Scientist: The target is the bacterial toxin HicA: MTEKILGQMRREPTNVRFSALLKVCTQYFGEPRRSGTSHAVFKTPWPGDPRVNIQNDNGKAKAYQVRQVLQAIEKLTESQHAR

The starting nanobody, numbered sequentially like the target, is: EVQLQASGGGLVQAGGSLRLSCAASGRTFSIVISAWFRQAPGKEREFVTAIHLALGIASYTDSVKGRFTISRDNAKNTVYLEMNSLKPEDTAVYYCATSNQGLGDYATRPSDYNYWGQGTQVTVSS

Folding the sequences together gives this model.
Amino acid sequence: MTEKILGQMRREPTNVRFSALLKVCTQYFGEPRRSGTSHAVFKTPWPGDPRVNIQNDNGKAKAYQVRQVLQAIEKLTESQHAR
Amino acid sequence: EVQLQASGGGLVQAGGSLRLSCAASGRTFSIVISAWFRQAPGKEREFVTAIHLALGIASYTDSVKGRFTISRDNAKNTVYLEMNSLKPEDTAVYYCATSNQGLGDYATRPSDYNYWGQGTQVTVSS
Repeated sequence: MTEKILGQMRREPTNVRFSALLKVCTQYFGEPRRSGTSHAVFKTPWPGDPRVNIQNDNGKAKAYQVRQVLQAIEKLTESQHAR
Repeated sequence: EVQLQASGGGLVQAGGSLRLSCAASGRTFSIVISAWFRQAPGKEREFVTAIHLALGIASYTDSVKGRFTISRDNAKNTVYLEMNSLKPEDTAVYYCATSNQGLGDYATRPSDYNYWGQGTQVTVSS
């Protein structure tokens, strides 16, 4: 389920639904800081970039934010392996 | 709100095995990290192992590496701790705990975890 969404994010970052990205971000980073129905901001365990912020663009996520989320998941994976 | 139920403890002879379970209920979709801690009489609660539920990546305190394995069944909202080659030094109350945040390198402190189970006693006789 999450793996299929990650695959779509890699193949077609311009074709990812906001709701799917929100679910992925929540599973990897936890509950978002609420800022409204059109965007979500997530904490990361590191300072600065990549940040995890996502916006609802008529039901779809913005492609650059999809790529930022993938980068953040990769960094999270690296931090967990170093333990 | 998350509720945790730890189970599977008991009395076992040194060299034996046990499998602990931690079942979560409530707002389980927000759980990011699940962990096991233990507390021996007269000692502070100490980190044993943790798993990032989405990544499936685990970390272990040095004294249990190679003997203990944490795993998850996300469909059942349950994590397991398989304990092999048990030693008397492993005797403790084992607690499961969860965090709703990605915790990075510092997820070994009890204060990093939001919700706690009641604990299950593991006793290893020599």

Colleague: Every structure and outcome here comes from computation, with nothing measured in the lab.

Scientist: The first round is H52D/L103P/G104S. The binder's H52 rests on target Y28 and hydrogen-bonds to its backbone, L103 grazes target P45, and G104's backbone bonds to target R83. Is this a stronger or weaker candidate?

Colleague: Much weaker, by prediction, with no reliable binding pose. Aspartate may suit the aromatic Y28 poorly, or proline may distort CDR3, but the mutations can't be separated. The start remains the baseline.

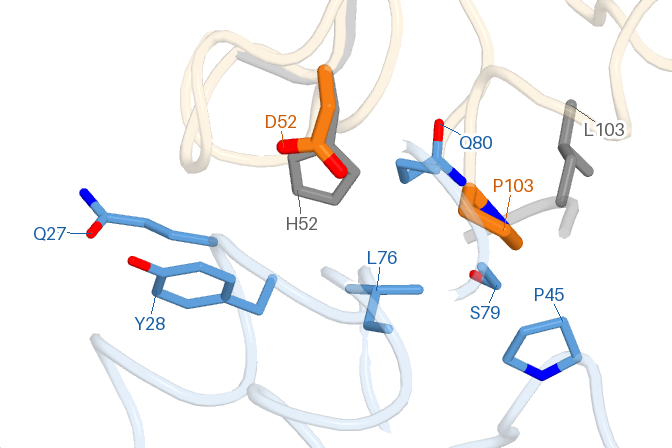
H52D and L103P on the earlier pose near target Y28 and P45, with old side chains gray, new ones orange and target residues blue. Each close-up shows one of several predicted models, with close polar atoms joined by dashes; the description keeps to bonds found in a majority of the models.

Scientist: Next is F29Q/A54G. The binder's F29 brushes target T26, and A54 sits against target Q27 and Y28. Is that likely to harm binding?

Colleague: Yes, it's predicted to be harmful. Binder Q29 has no lasting contact and G54 only skims Q27 and Y28, although L103 gains a backbone hydrogen bond to target Q80. Alanine's methyl may fill a small space, but either mutation could be responsible.

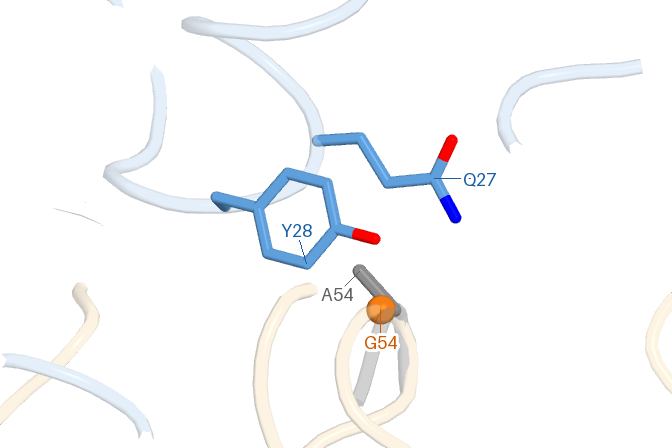
A54G beside target Q27 and Y28.

Scientist: In L55Y/Y106I/A107E, binder L55 nestles among target Y28, L76, T77 and Q80, while Y106 and A107 make no persistent contact. Does the variant outperform the baseline?

Colleague: No, it's predicted to underperform badly, without a dependable pose. Tyrosine may be too bulky for leucine's niche, though the other mutations could contribute.

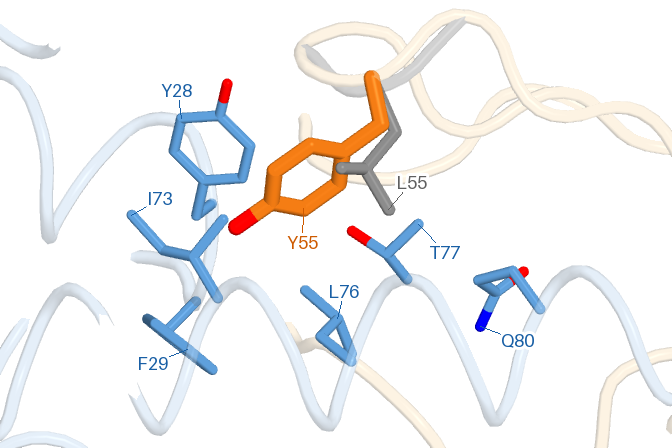
L55Y on the earlier pose, among target Y28, L76, T77 and Q80.

Scientist: Now Y106V alone, at that binder position with no persistent contact. I need something at least as good as the baseline. Does it clear that bar?

Colleague: Yes, it's predicted to roughly match it. Valine just reaches target R83, so the ring seems dispensable here. With no gain, the baseline stays.

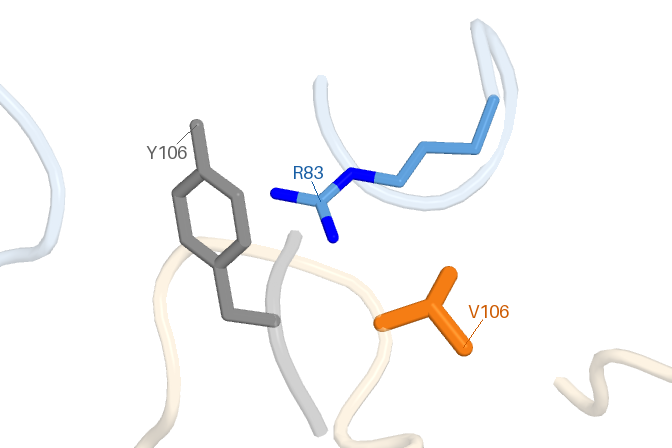
Y106V near target R83, with the old binder laid onto the new pose.

Scientist: With F29R/D105T, binder F29 lightly touches target T26, as D105 does target R83. Does affinity drop?

Colleague: No, predicted affinity holds about steady. Binder R29 still brushes T26, and T105 hydrogen-bonds to target Q80, including through the backbone. The new bonds bring no clear benefit, and neither mutation is kept.

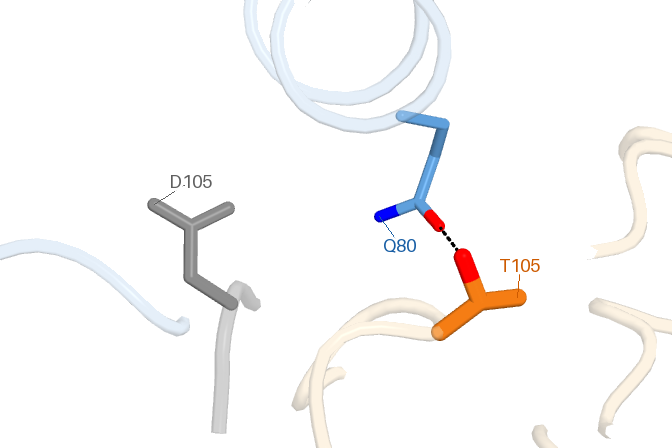
D105T near target Q80, with the old binder laid onto the new pose.

Scientist: A54F/L55N/I57N changes CDR2, where A54 meets target Q27 and Y28, L55 meets Y28, L76, T77 and Q80, and I57 meets T77, Q80 and H81. Stronger or weaker?

Colleague: Far weaker in the prediction, which finds no convincing pose. Plausibly the polar asparagines give up hydrophobic contact with the target's helices while phenylalanine crowds a small site.

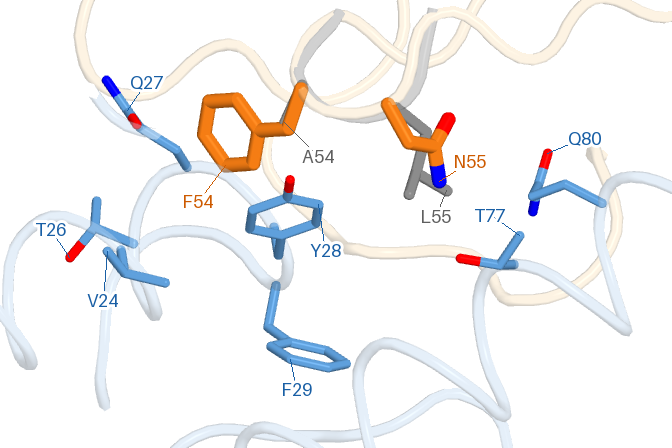
L55N and A54F on the earlier pose, near target Q27, Y28, T77 and Q80.

Scientist: How about V32I/L103Y? Binder V32 skims the target from T26 to G30, and L103 grazes target P45. Is it likely to hurt?

Colleague: Yes, it's expected to weaken binding. I32 settles against target G30, and Y103 lies against target Q80 and R83, hydrogen-bonding to the latter. But binder S30 stops pressing on target E31, so the larger side chains may shift the fit.

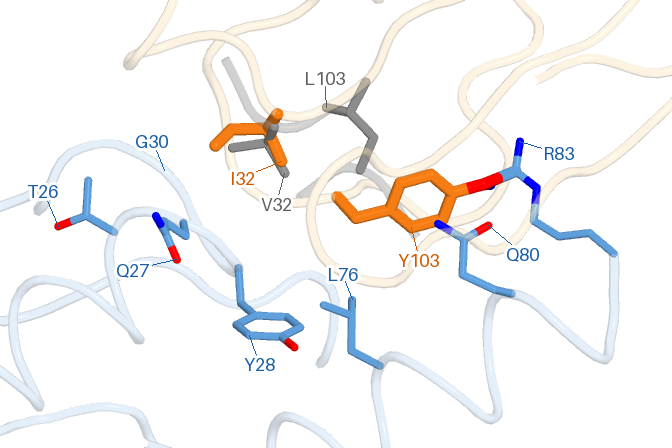
V32I and L103Y near target G30, Q80 and R83.

Scientist: Then I33F/G104S. Binder I33 has no regular contact, and G104's backbone bonds to target R83. Would it be fair to say this beats the baseline?

Colleague: Yes, it's predicted to outperform it. F33 reaches target Q80, and S104 rests on target P45 while keeping the R83 bond. Both may fill unused space, though neither earns the credit alone. This becomes the baseline.

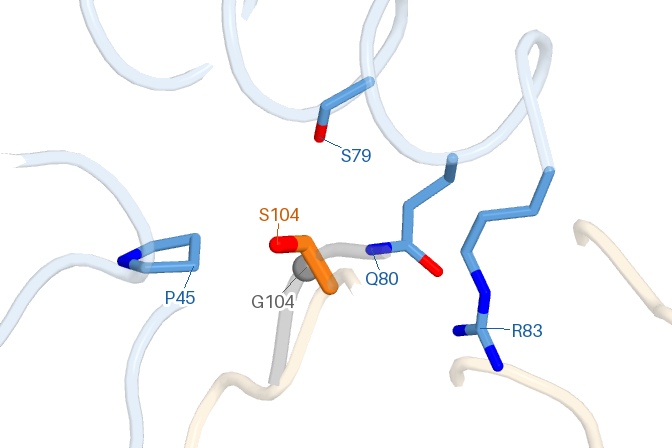
G104S near target P45, Q80 and R83.

Scientist: Next, I31E/N100G/G102L. Binder I31 brushes target Q27, N100 lies against target E31 with a bond between their backbones, and G102 pairs similarly with target F29. Does it at least match the new baseline?

Colleague: No, it's predicted to fall far short, with no trustworthy pose. Glycine at 100 might loosen the backbone pairing, and the added glutamate might be repelled by target E31, but the cause isn't isolated.

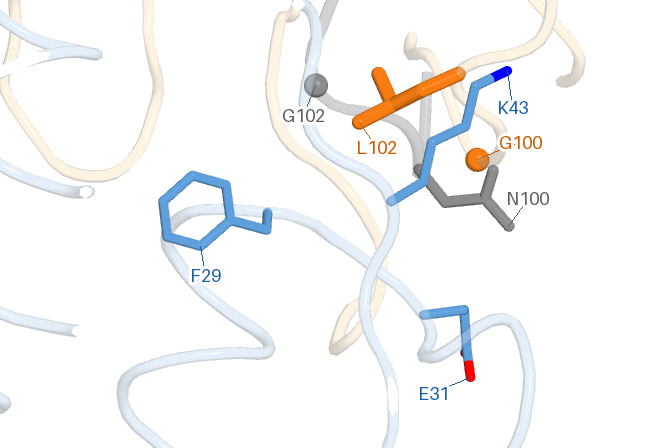
G102L and N100G on the earlier pose, near target F29, E31 and K43.

Scientist: I57R replaces the binder isoleucine lying along target T77, Q80 and H81. Does it reduce affinity?

Colleague: Yes, predicted affinity decreases. Arginine hydrogen-bonds to T77's backbone and still touches Q80, but leaves H81. Binder F33 also loses Q80, and S104 its bond to target R83. A compact hydrophobic side chain probably seats this region better.

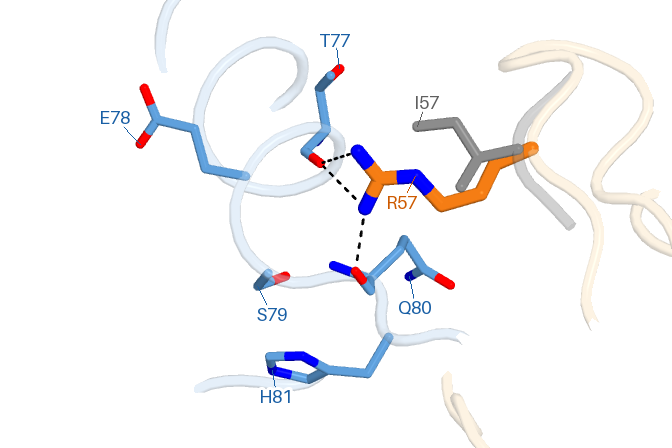
I57R beside target T77, Q80 and H81.

Scientist: Consider A54G/L55R/L103I. Binder A54 contacts target Q27 and Y28, L55 occupies its niche by target Y28 and L76, and L103 skims target P45 and R83. Stronger candidate or weaker?

Colleague: Much weaker, the prediction suggests, and the pose is uncertain. Putting a charge into that partly hydrophobic niche is a plausible cause, perhaps compounded by losing alanine's methyl.

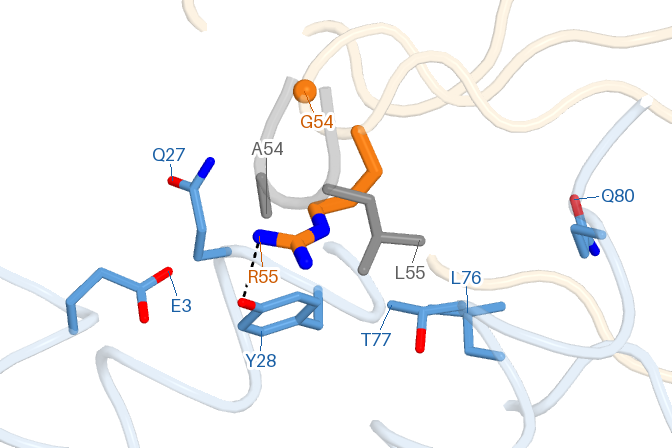
L55R and A54G near target Q27, Y28, L76 and T77.

Scientist: In H52W/G102V, binder H52 bonds to target Y28's backbone and touches Y28, L76 and Q80, while G102 pairs with target F29's backbone. Is harm likely?

Colleague: Yes, severe harm is predicted, and no credible pose emerges. Tryptophan may not fit histidine's enclosed site, though this round alone can't separate it from the valine.

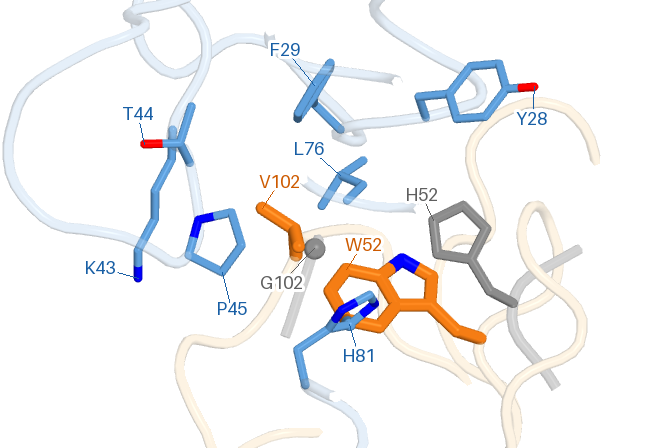
H52W and G102V near target Y28, F29, P45 and L76.

Scientist: Now Q101R/G102V/D105L. Binder Q101 grazes target F29, E31 and K43, G102 has its backbone bond to target F29, and D105 currently has no stable contact. Does this outperform the baseline?

Colleague: It does, in the prediction, and becomes the new baseline. V102 lies against target F29 and P45, and L105 against target Q80, with a backbone hydrogen bond there. R101 makes no lasting contact, and S104 loses its bond to target R83. Added hydrophobic contact probably outweighs the lost bonds, though credit is shared. Valine being acceptable here also points to H52W as the previous round's problem.

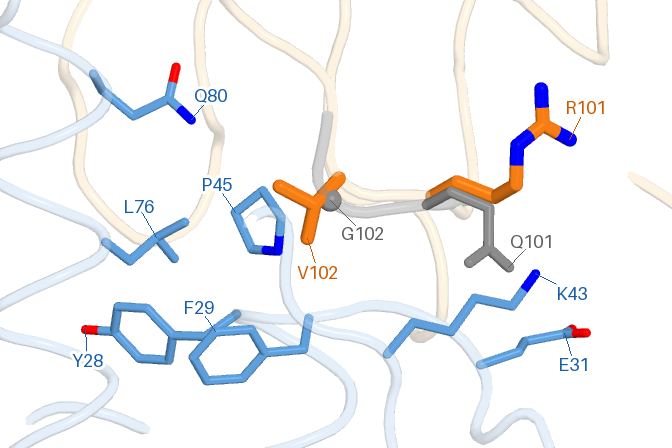
G102V and Q101R near target F29, E31, K43 and P45.

Scientist: Y106Q changes a binder tyrosine that now rests on target A82. Is it at least as good as the baseline?

Colleague: Yes, and it's predicted to surpass it, so we carry it forward. Glutamine only brushes target R83, but binder S59 now meets R83, and L103 meets target K43. The benefit may be indirect, through the loops resettling. Valine was neutral in the earlier background, so removing the ring may not be the whole explanation.

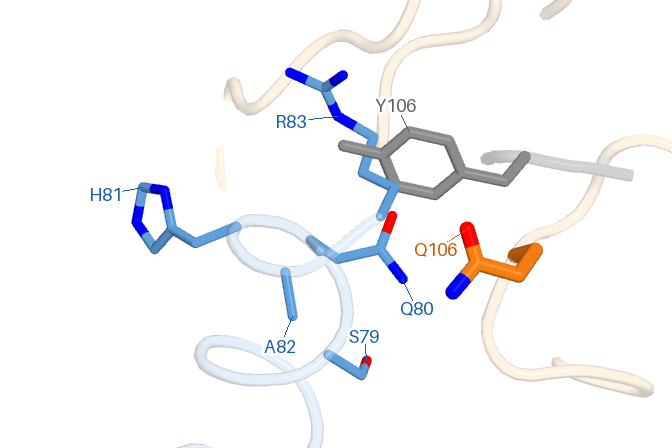
Y106Q near target A82 and R83.

Scientist: With A54V/S59W, binder A54 sits on target Q27 and Y28, and S59 on target R83. Does affinity fall?

Colleague: Yes, predicted affinity falls sharply. V54 keeps alanine's partners, but W59 leaves R83 and only grazes target Q80. Binder S30, F33 and H52 lose their contacts with target G30, Q80 and L76, respectively. Extra bulk at either position may push the binder out of place.

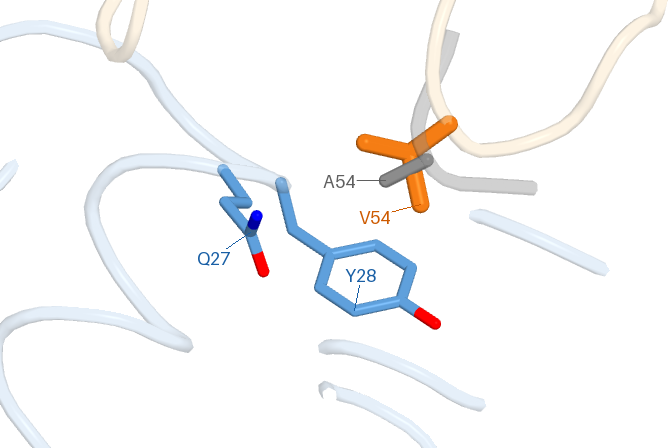
A54V beside target Q27 and Y28.

Scientist: L55F alone swaps the binder leucine among target Y28, L76, T77 and Q80. Stronger or weaker?

Colleague: Far weaker by prediction, with no reliable pose. Phenylalanine is hydrophobic too, so the niche probably needs leucine's size and branched shape. That also fits the earlier variants mutated here.

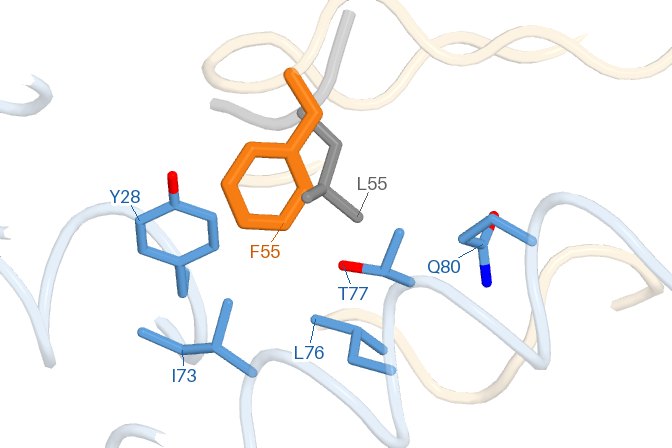
L55F on the earlier pose, among target Y28, L76, T77 and Q80.

Scientist: Next is I57N/N100D. Binder I57 contacts target Q80 and H81, and N100 pairs with target E31's backbone. Is that likely to be harmful?

Colleague: Yes, it's predicted to be very harmful. N57 keeps Q80 but loses H81, and binder S30 comes off target G30. D100 retains the backbone bond and lies against E31, bringing negative charges together. Repulsion and lost hydrophobic contact could both contribute.

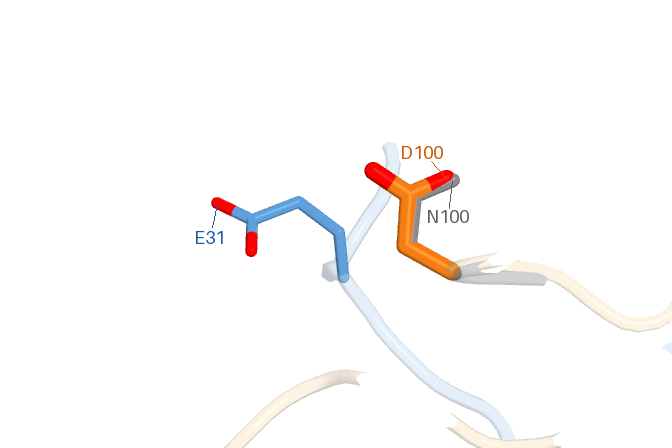
N100D beside target E31.

Scientist: In R27N/L55E, binder R27 forms a salt bridge with target E31, and L55 fills its niche by target Y28 and L76. Does this beat the baseline?

Colleague: No, it's predicted to do far worse, without a convincing pose. Asparagine can't form the salt bridge, and glutamate is probably costly to bury in leucine's place. Their shares are unknown.

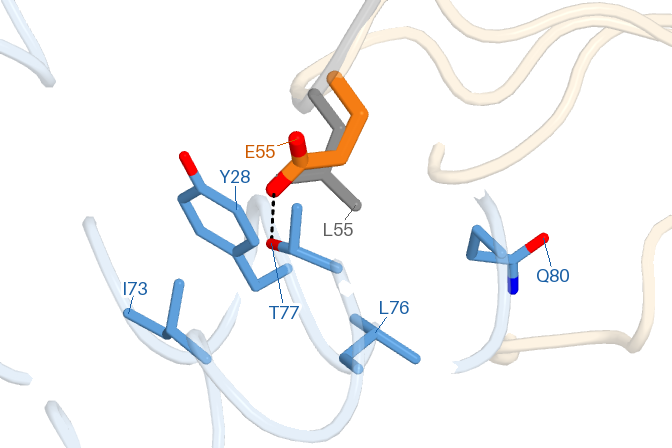
L55E among target Y28, L76, T77 and Q80.

Scientist: Which design comes out best overall?

Colleague: The one carrying I33F/Q101R/G102V/G104S/D105L/Y106Q, predicted to be far better than the start, with a confidently modelled interface: EVQLQASGGGLVQAGGSLRLSCAASGRTFSIVFSAWFRQAPGKEREFVTAIHLALGIASYTDSVKGRFTISRDNAKNTVYLEMNSLKPEDTAVYYCATSNRVLSLQATRPSDYNYWGQGTQVTVSS

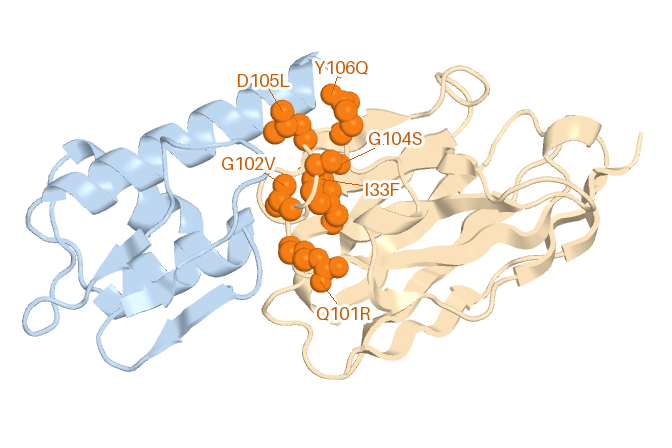
The final complex, with the target pale blue, the binder pale orange and side chains that differ from the start as orange spheres.

Scientist: So what does this target want from a binder?

Colleague: The predictions favor a close CDR2 fit against the target helices bearing Y28 and L76 through H81. That means leucine at binder position 55, histidine at 52 bonding to Y28's backbone, a small alanine at 54 and a compact hydrophobic residue at 57. Target E31 is met by a positive R27 and the backbone of a neutral N100.

Around that core, they favor hydrophobic contact: binder F33 on target Q80, V102 on target F29 and P45, and L105 on target P45, W46 and S79, with its backbone bonded to Q80. Those arrived with other mutations, so their individual worth is uncertain, whereas glutamine at 106 helps as a single change.

They argue against aromatic, polar or charged replacements for binder L55 and against arginine at 57. Less certainly, they disfavor extra bulk at 52, 54 or 59 and acidic residues near target E31. A new hydrogen bond isn't enough if the surrounding fit suffers.